Biochemist: How does the starting nanobody sit on its target, Methanogenesis marker 6 protein?

Target sequence: MGIETRVIVISPDSEITPEQLKSRLLALISEDKSMASSDVIVKETCFGALIEGEGQKLRVIVEAVRVIDTNGIFSKVRGFPIGDPRICRATRKGGPRPGFHQLELESRLLPAVRKALDKI

Starting nanobody: QVQLVESGGGMVQPGGSLRLSCAASGFTISIFWMIWVRRAPGKGPEWVSTIYIRLDITMYADSVKGRFTISRDNAKNTLYLQMNSLKPEDTALYYCMATDSLTFTHHWGQGTQVTVSS

In silico complex, binder last:
């Protein structure tokens, strides 16, 4: 089972802060004995958090943390690990660099996604 | 490798029609919430339509009800948005988005431009 990095994104219209998200993630990790504390890394970001560890464990953590704002917290798999010195080599032909710029654009759309999901 | 690709945008006169497509690869759309969102220049993002294919649930924003129809072709793993009776205010960049209900993993396309003008 491979090591996975996930970006957790807080919708801009959420009242949850990156600090609150990180605190909740760390609490979830410490409460679950099946998650050895050294196996999951949490890093605060401007949009929310990065988490890194075994993929199935990360999916469990993400599912559990959503309760703090069910339709305002999202995730996606990141293409490279936290602190990886290998910079993602995107083509210059119409392809922007992956990372914060793309995440920023997507993040601005999330309030509309909340509206969609709230109707369910 | 997960990818969503929108197509079918273009220029059309008021009252015209367009059909947008959103082709998915690397995942099966039938187990995701599939959502159309649009963004006009200088405006905030606007939800347009949602389909939850597993339960055959569709929903529309009030501004597009009766004019737009969301649908899918599961065999082609493709989502559609049929847009009829187009108005200048429908001019926007239209994005296709998928999210699952378990991990809130989300995938976005790059968008397709729709321009309604004479």
């Amino acid at each position: 089972m491979g090591i996975e990095t996930r970006v957790i994104v807080i919708s801009p219209d959420s009242e949850i802060t990156p600090e609150q998200l990180k605190s909740r993630l760390l609490a979830l990790i410490s409460e679950d004995k099946s998650m050895a504390s050294s196996d999951v890394i949490v890093k605060e970001t401007c949009f929310g958090a990065l988490i890194e560890g075994e993929g199935q464990k990360l999916r469990v953590i993400v599912e559990a943390v959503r309760v703090i704002d069910t339709n305002g917290i999202f995730s996606k798999v990141r293409g490279f690990p936290i602190g990886d010195p290998r910079i993602c080599r995107a083509t210059r032909k119409g392809g922007p660099r992956p990372g914060f710029h793309q995440l920023e654009l997507e993040s601005r759309l999330l309030p509309a996604v909340r509206k969609a999901l709230d109707k369910i | 490798q997960v990818q969503l690709v929108e197509s079918g945008g273009g220029m059309v006169q008021p009252g015209g029609s367009l059909r947008l497509s959103c082709a998915a690869s690397g995942f099966t759309i039938s187990i995701f919430w599939m959502i159309w969102v649009r963004r006009a220049p200088g405006k905030g993002p606007e939800w347009v339509s949602t389909i939850y294919i597993r339960l055959d649930i569709t929903m529309y924003a009030d501004s597009v009800k009766g004019r737009f129809t969301i649908s899918r072709d599961n065999a082609k793993n493709t989502l559609y948005l049929q847009m009829n009776s187009l108005k200048p205010e429908d001019t926007a960049l239209y994005y296709c988005m998928a999210t699952d209900s378990l991990t809130f993993t989300h995938h976005w396309g790059q968008g397709t431009q729709v321009t309604v003008s004479s």

Structural biologist: The complexes are modelled and the outcomes predicted from them; nothing is measured. Numbering is sequential along each chain, without an antibody scheme.

The nanobody's CDR3 loop runs beside a target strand, where its Phe104 and His106 form backbone hydrogen bonds with target Ser75. Framework residues, including Pro45, Trp47 and Trp108, cover a target helix bearing Leu109, Ala112, Val113 and Ala116. This nanobody is the working design until a swap improves on it.

Biochemist: The first round is p.His106Arg. The histidine lies against target Phe74, Ser75 and Lys76. How does the swap change affinity?

Structural biologist: It is predicted to lower it. The variant has no reliable pose, so its contacts are unknown, but arginine may be too long for the site.

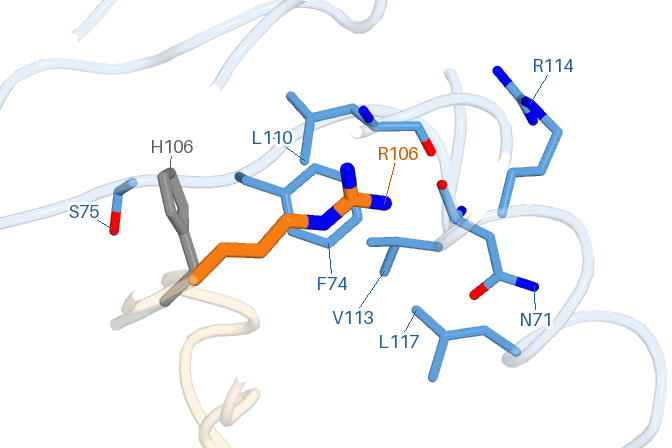
The p.His106Arg variant on the earlier pose, with the old side chain gray, the new one orange and target residues, including Phe74 and Ser75, blue. These views use one predicted model apiece and draw its polar contacts as dashes; the discussion ignores those that don't recur across predictions.

Biochemist: Binder Phe104 touches target Arg66, Thr70, Ile73 and Phe74. Is binding impaired by p.Phe104Asp?

Structural biologist: Yes, predicted binding is impaired. No trustworthy pose emerges; a small, charged carboxylate probably cannot replace the ring's packing.

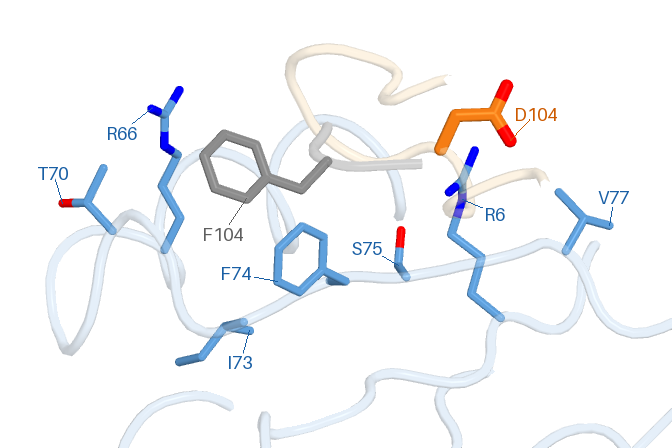
The p.Phe104Asp variant on the earlier pose, with target Arg66, Ile73 and Phe74.

Biochemist: In CDR3, Thr105 hydrogen-bonds to target Arg6. Is p.Thr105Val a stronger binder than the working design, or a weaker one?

Structural biologist: A weaker one, by prediction. Its placement is uncertain, but valine keeps threonine's shape without the hydroxyl, which suggests the hydrogen bond matters.

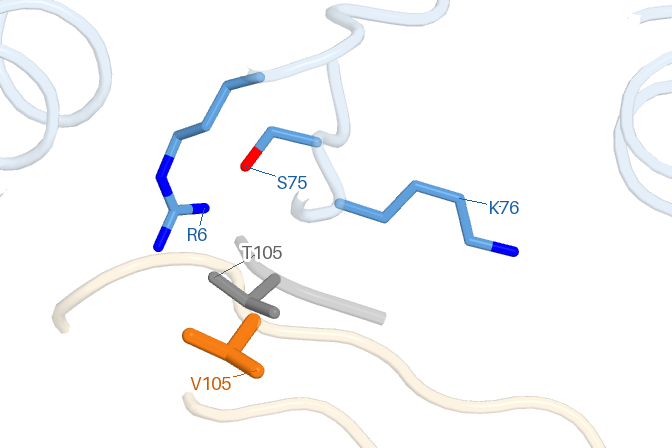
The p.Thr105Val variant on the earlier pose, with target Arg6, Ser75 and Lys76.

Biochemist: Ser101, in the same loop, only grazes target Arg66. What does p.Ser101Thr do to affinity?

Structural biologist: It is expected to lower it. The pose is unsettled, and so faint an original contact offers little explanation.

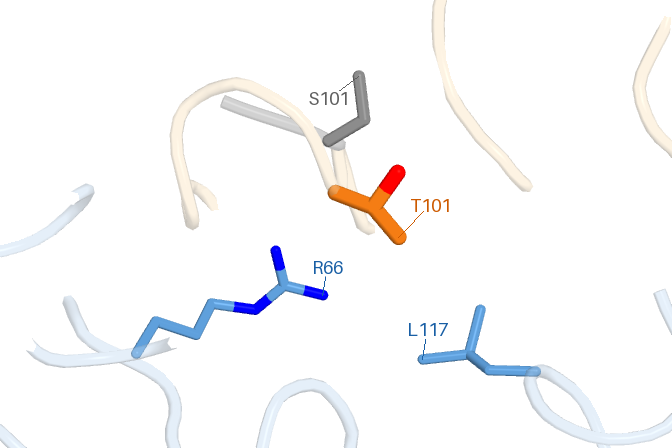
The p.Ser101Thr swap, with target Arg66 and Leu117.

Biochemist: Leu55 in CDR2 makes no consistent contact with the target. Does p.Leu55Val impair binding?

Structural biologist: Not at all; predicted binding is enhanced, and Val55 joins the working design. Valine makes no consistent contact either, although binder Leu102 now rests against target Glu63. The effect may be indirect; the contacts don't show how it arises.

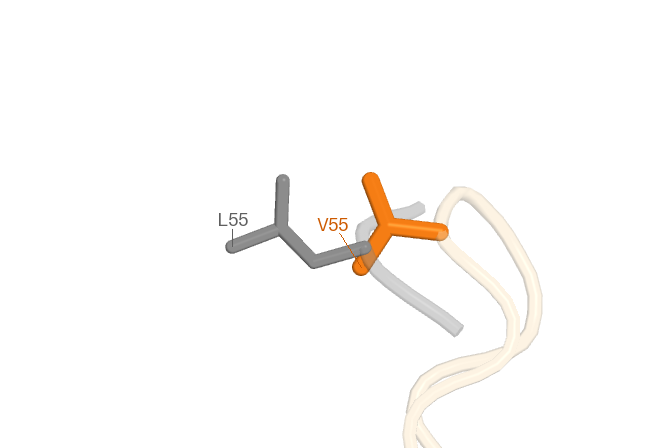
The p.Leu55Val swap, with no target residue near enough to draw.

Biochemist: With Val55 in place, binder His106 still meets target Phe74, Ser75 and Lys76. Is p.His106Asn stronger or weaker?

Structural biologist: Far weaker in the prediction, with no dependable pose. Asparagine can mimic some of histidine's hydrogen bonding, so the missing ring may be the problem.

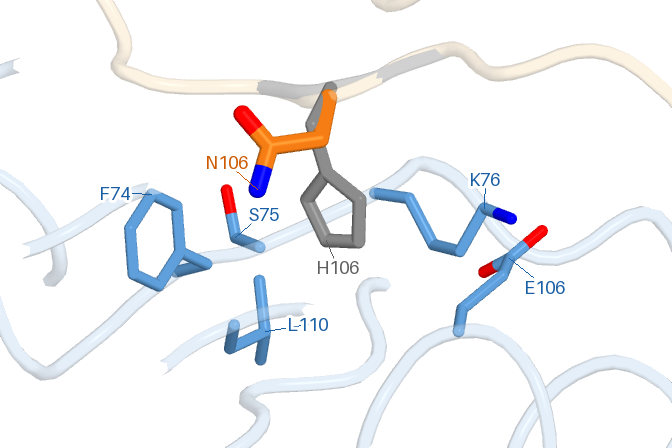
The p.His106Asn variant on the earlier pose, with target Phe74, Ser75 and Lys76.

Biochemist: Binder Phe104 now nestles among target Arg66, Asn71, Phe74 and Leu117. How does p.Phe104Glu change affinity?

Structural biologist: Computed affinity falls steeply, and the variant cannot be placed with confidence. Glutamate could in principle pair with target Arg66, but burying a charge beside nonpolar side chains probably costs more.

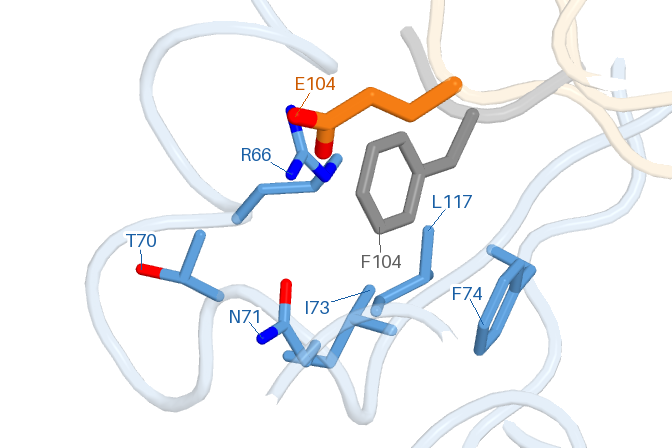
The p.Phe104Glu variant on the earlier pose, with target Arg66, Phe74 and Leu117.

Biochemist: In CDR1, Trp33 leans on target Ile120. Is binding impaired by p.Trp33Phe?

Structural biologist: Yes, severely, the prediction says. There is no firm pose to inspect, but the smaller ring may fail to cover that isoleucine just beyond the helix.

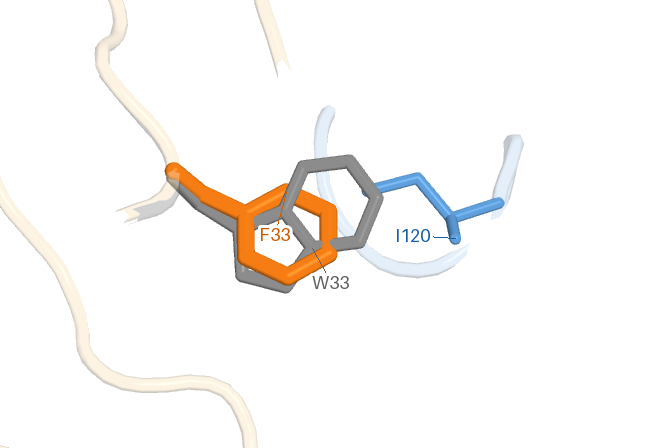
The p.Trp33Phe variant on the earlier pose, with target Ile120.

Biochemist: This round revisits p.His106Arg with Val55 present, again replacing the ring beside target Phe74, Ser75 and Lys76. Stronger or weaker?

Structural biologist: Predicted to be far weaker than the working design, and again without a reliable pose. A long, charged side chain seems to suit this site in neither background.

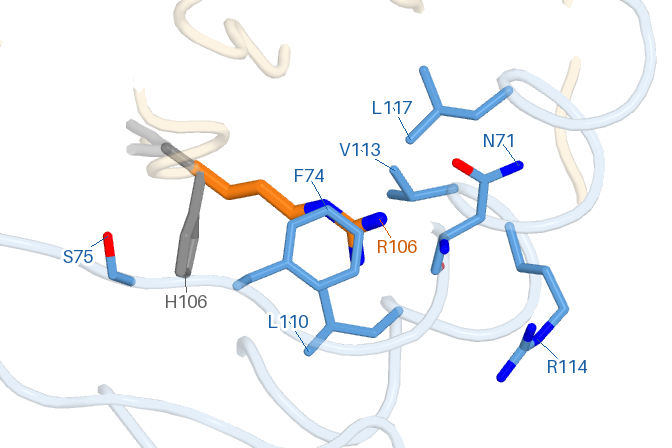
The p.His106Arg variant on the earlier pose, with target Phe74, Ser75 and Val113.

Biochemist: In CDR3, Leu102 touches target Glu63, and its backbone hydrogen-bonds to target Arg66. How does p.Leu102Lys affect affinity?

Structural biologist: It is predicted to lower it greatly. With the pose unresolved, nothing supports a salt bridge to that glutamate. Leucine's nonpolar bulk may be what counts.

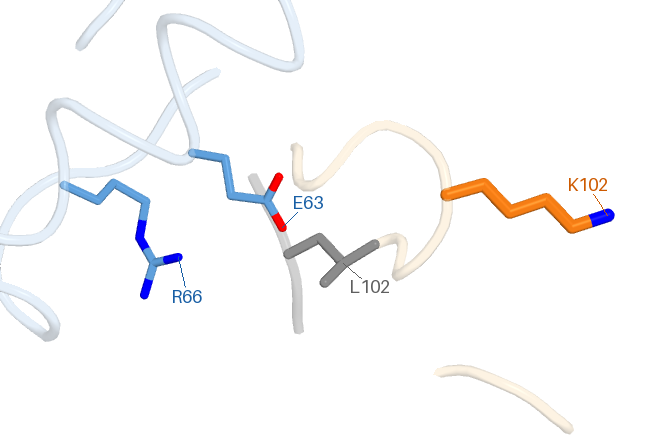
The p.Leu102Lys variant on the earlier pose, with target Glu63 and Arg66.

Biochemist: Met97, at the base of CDR3, contacts target Val113. Does p.Met97Ala impair binding?

Structural biologist: Yes, modelled binding suffers badly. The arrangement is uncertain, but trimming methionine to a methyl group probably leaves a gap against the helix.

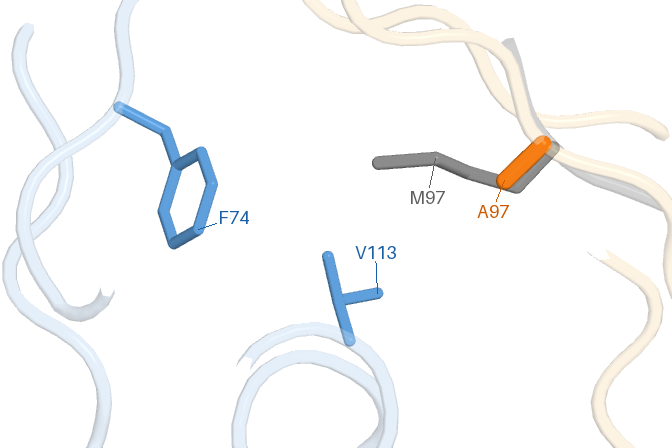
The p.Met97Ala swap, with target Phe74 and Val113.

Biochemist: Back at binder Leu102, beside target Glu63 and Arg66, does p.Leu102Arg make a stronger or a weaker binder?

Structural biologist: A much weaker one, as computed, with no convincing pose. Like lysine, arginine brings a flexible, positive side chain, which target Arg66 might repel. A nearby acid does not guarantee a useful charge pair.

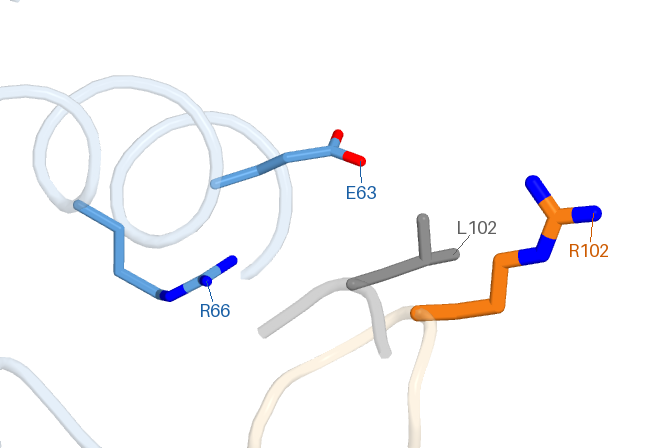
The p.Leu102Arg variant on the earlier pose, with target Glu63 and Arg66.

Biochemist: Thr99 in CDR3 has no lasting contact with the target. How does p.Thr99Leu change affinity?

Structural biologist: It raises predicted affinity greatly, so the working design now carries Leu99 along with Val55. Leucine reaches target Phe74 and Leu117, probably filling a hydrophobic space between strand and helix. Binder Tyr52 also gains contact with target Ile120, and the binder's His106 backbone hydrogen-bonds to target Lys76, while binder Ile35 leaves target Ala116.

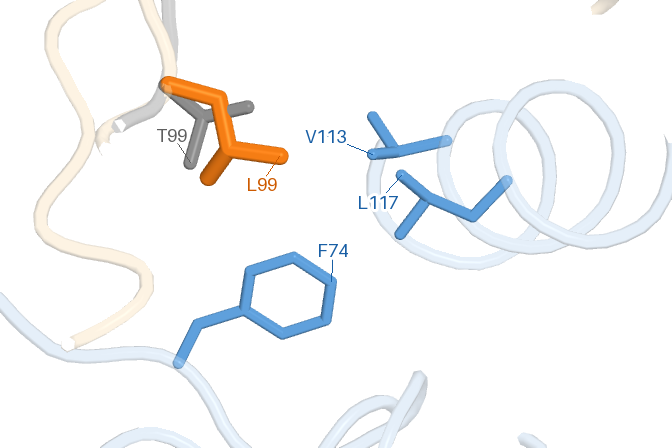
The p.Thr99Leu swap, with target Phe74, Val113 and Leu117.

Biochemist: Binder Phe104 still contacts target Arg66, Asn71, Phe74 and Leu117. Is binding impaired by p.Phe104Leu?

Structural biologist: Yes, the predicted loss is large. Leucine keeps target Arg66, Phe74 and the backbone bond to Ser75, but misses Asn71 and Leu117. The backbones of binder Leu102 and His106 also lose hydrogen bonds to target Arg66 and Lys76. Hydrophobicity without the ring's reach appears insufficient.

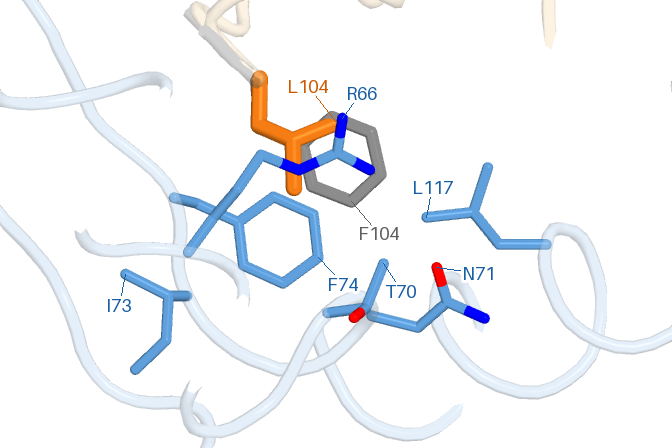
The p.Phe104Leu swap, with target Arg66, Asn71, Phe74 and Leu117.

Biochemist: And p.Met97Trp, replacing the methionine against target Val113: stronger or weaker?

Structural biologist: Much weaker, by prediction. Tryptophan keeps target Val113 and adds Phe74, but binder Leu99 loses its hold on target Phe74 and Leu117. Despite some gains elsewhere, the bulky ring seems to crowd out a useful neighbour. Taken with alanine, this suggests the position needs an intermediate size.

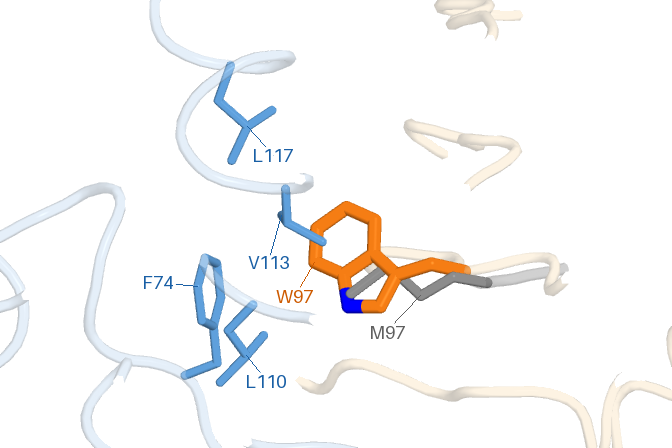
The p.Met97Trp swap, with target Phe74, Val113 and Leu117.

Biochemist: Binder His106 lies along target Phe74, Ser75 and Lys76, now hydrogen-bonding to the latter two. What does p.His106Leu do to affinity?

Structural biologist: It is expected to lower it sharply. Leucine retains target Phe74 and the backbone pairing with Ser75, but loses the other packing, the side-chain bond to Ser75's backbone and the bond to Lys76. Histidine probably combines flat shape and polarity in a way that leucine, asparagine and arginine cannot.

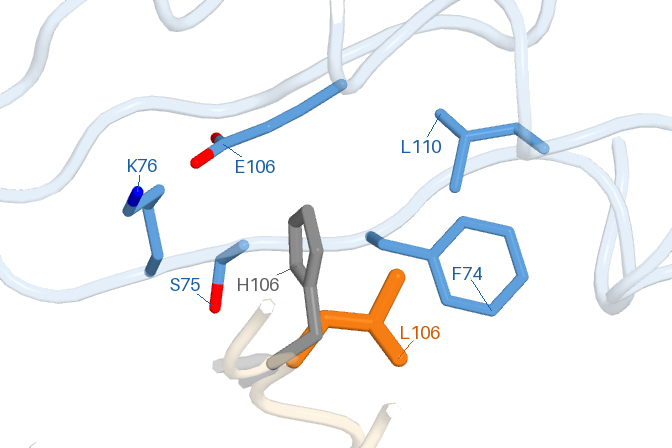
The p.His106Leu swap, with target Phe74, Ser75 and Lys76.

Biochemist: Does p.Phe104Trp, changing the ring amid target Arg66, Asn71, Phe74 and Leu117, impair binding?

Structural biologist: Yes, computed binding is far poorer. Tryptophan adds a hydrogen bond to the backbone of target Ile73 but gives up Asn71. Binder Trp33, Tyr52 and Leu102 lose target Leu117, Ile120 and Glu63, respectively. Other contacts appear, yet accommodating the larger ring may shift the interface unfavorably.

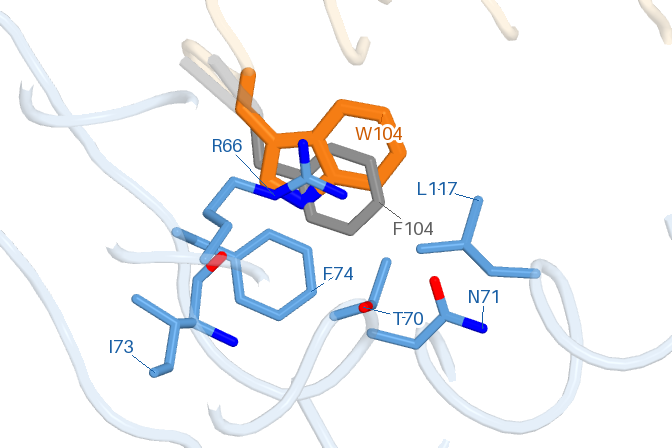
The p.Phe104Trp swap, with target Arg66, Ile73, Phe74 and Leu117.

Biochemist: What about p.Phe104Gln, replacing the phenylalanine in that same pocket? Stronger or weaker?

Structural biologist: Weaker in the prediction, though less drastically than leucine or tryptophan. Glutamine loses target Asn71 and Leu117, keeps Arg66 and Phe74, and hydrogen-bonds to the backbones of Thr70 and Ile73. Those bonds may partly repay the lost packing.

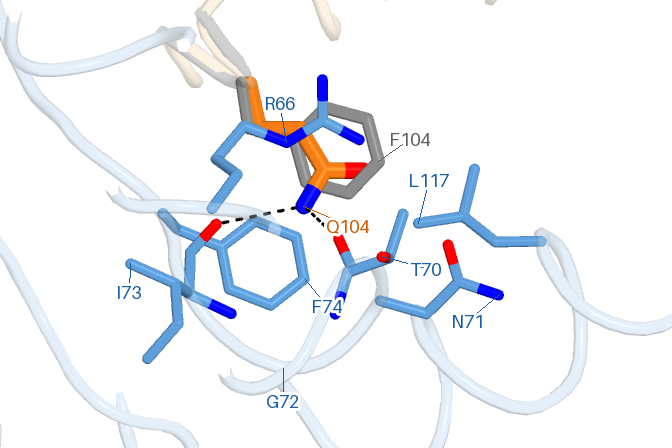
The p.Phe104Gln swap, with target Arg66, Thr70, Ile73 and Phe74.

Biochemist: Binder Leu102 still touches target Glu63, with its backbone bonded to target Arg66. How does p.Leu102Ile change affinity?

Structural biologist: It leaves predicted affinity about unchanged, and the working design keeps leucine. Isoleucine preserves both interactions, which suggests that a similarly sized nonpolar side chain suffices.

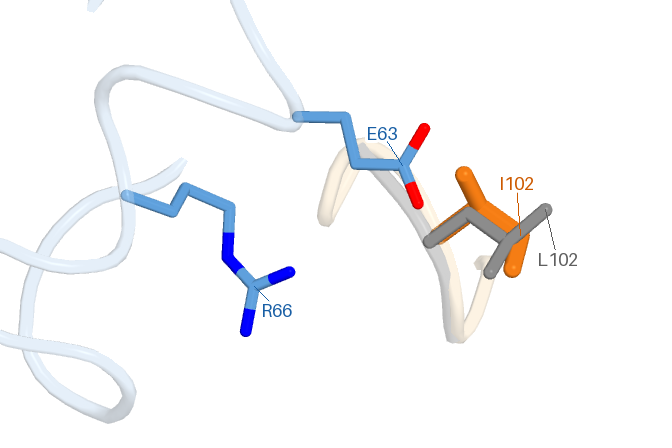
The p.Leu102Ile swap, with target Glu63 and Arg66.

Biochemist: Which design ranks highest overall?

Structural biologist: The one carrying p.Leu55Val and p.Thr99Leu, predicted to bind far better than the start, with a confidently modelled interface.

Its sequence is: QVQLVESGGGMVQPGGSLRLSCAASGFTISIFWMIWVRRAPGKGPEWVSTIYIRVDITMYADSVKGRFTISRDNAKNTLYLQMNSLKPEDTALYYCMALDSLTFTHHWGQGTQVTVSS

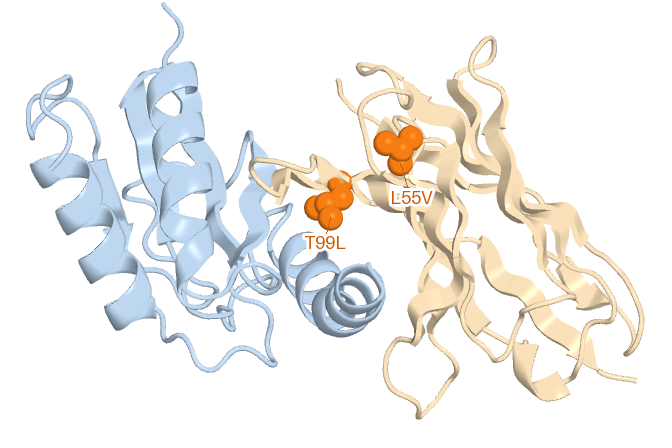
The whole final complex, with the target pale blue, the binder pale orange and side chains that differ from the start as orange spheres.

Biochemist: So what does this target want from a binder?

Structural biologist: The predictions favor a CDR3 that pairs its backbone with target Ser75 and fills the hydrophobic surface around target Phe74, Val113 and Leu117. On the binder, that means leucine at 99, a medium-sized, flexible methionine at 97 and a phenyl ring at 104. Along the strand, they favor threonine's hydroxyl at 105 and histidine's polar ring at 106. Leucine or isoleucine serves at 102.

Around that core, they favor the binder's broad Trp33 ring against target Leu117 and Ile120. The framework covers the target helix, though no swap tests it. Binder Val55 and Ser101 are preferred for reasons the contacts leave unclear.

The predictions argue against positive charge at binder positions 102 and 106, acids at 104, shrinking Trp33, and making 97 or 104 either smaller or bulkier. An added contact seems to help little when it displaces a well-fitted neighbour.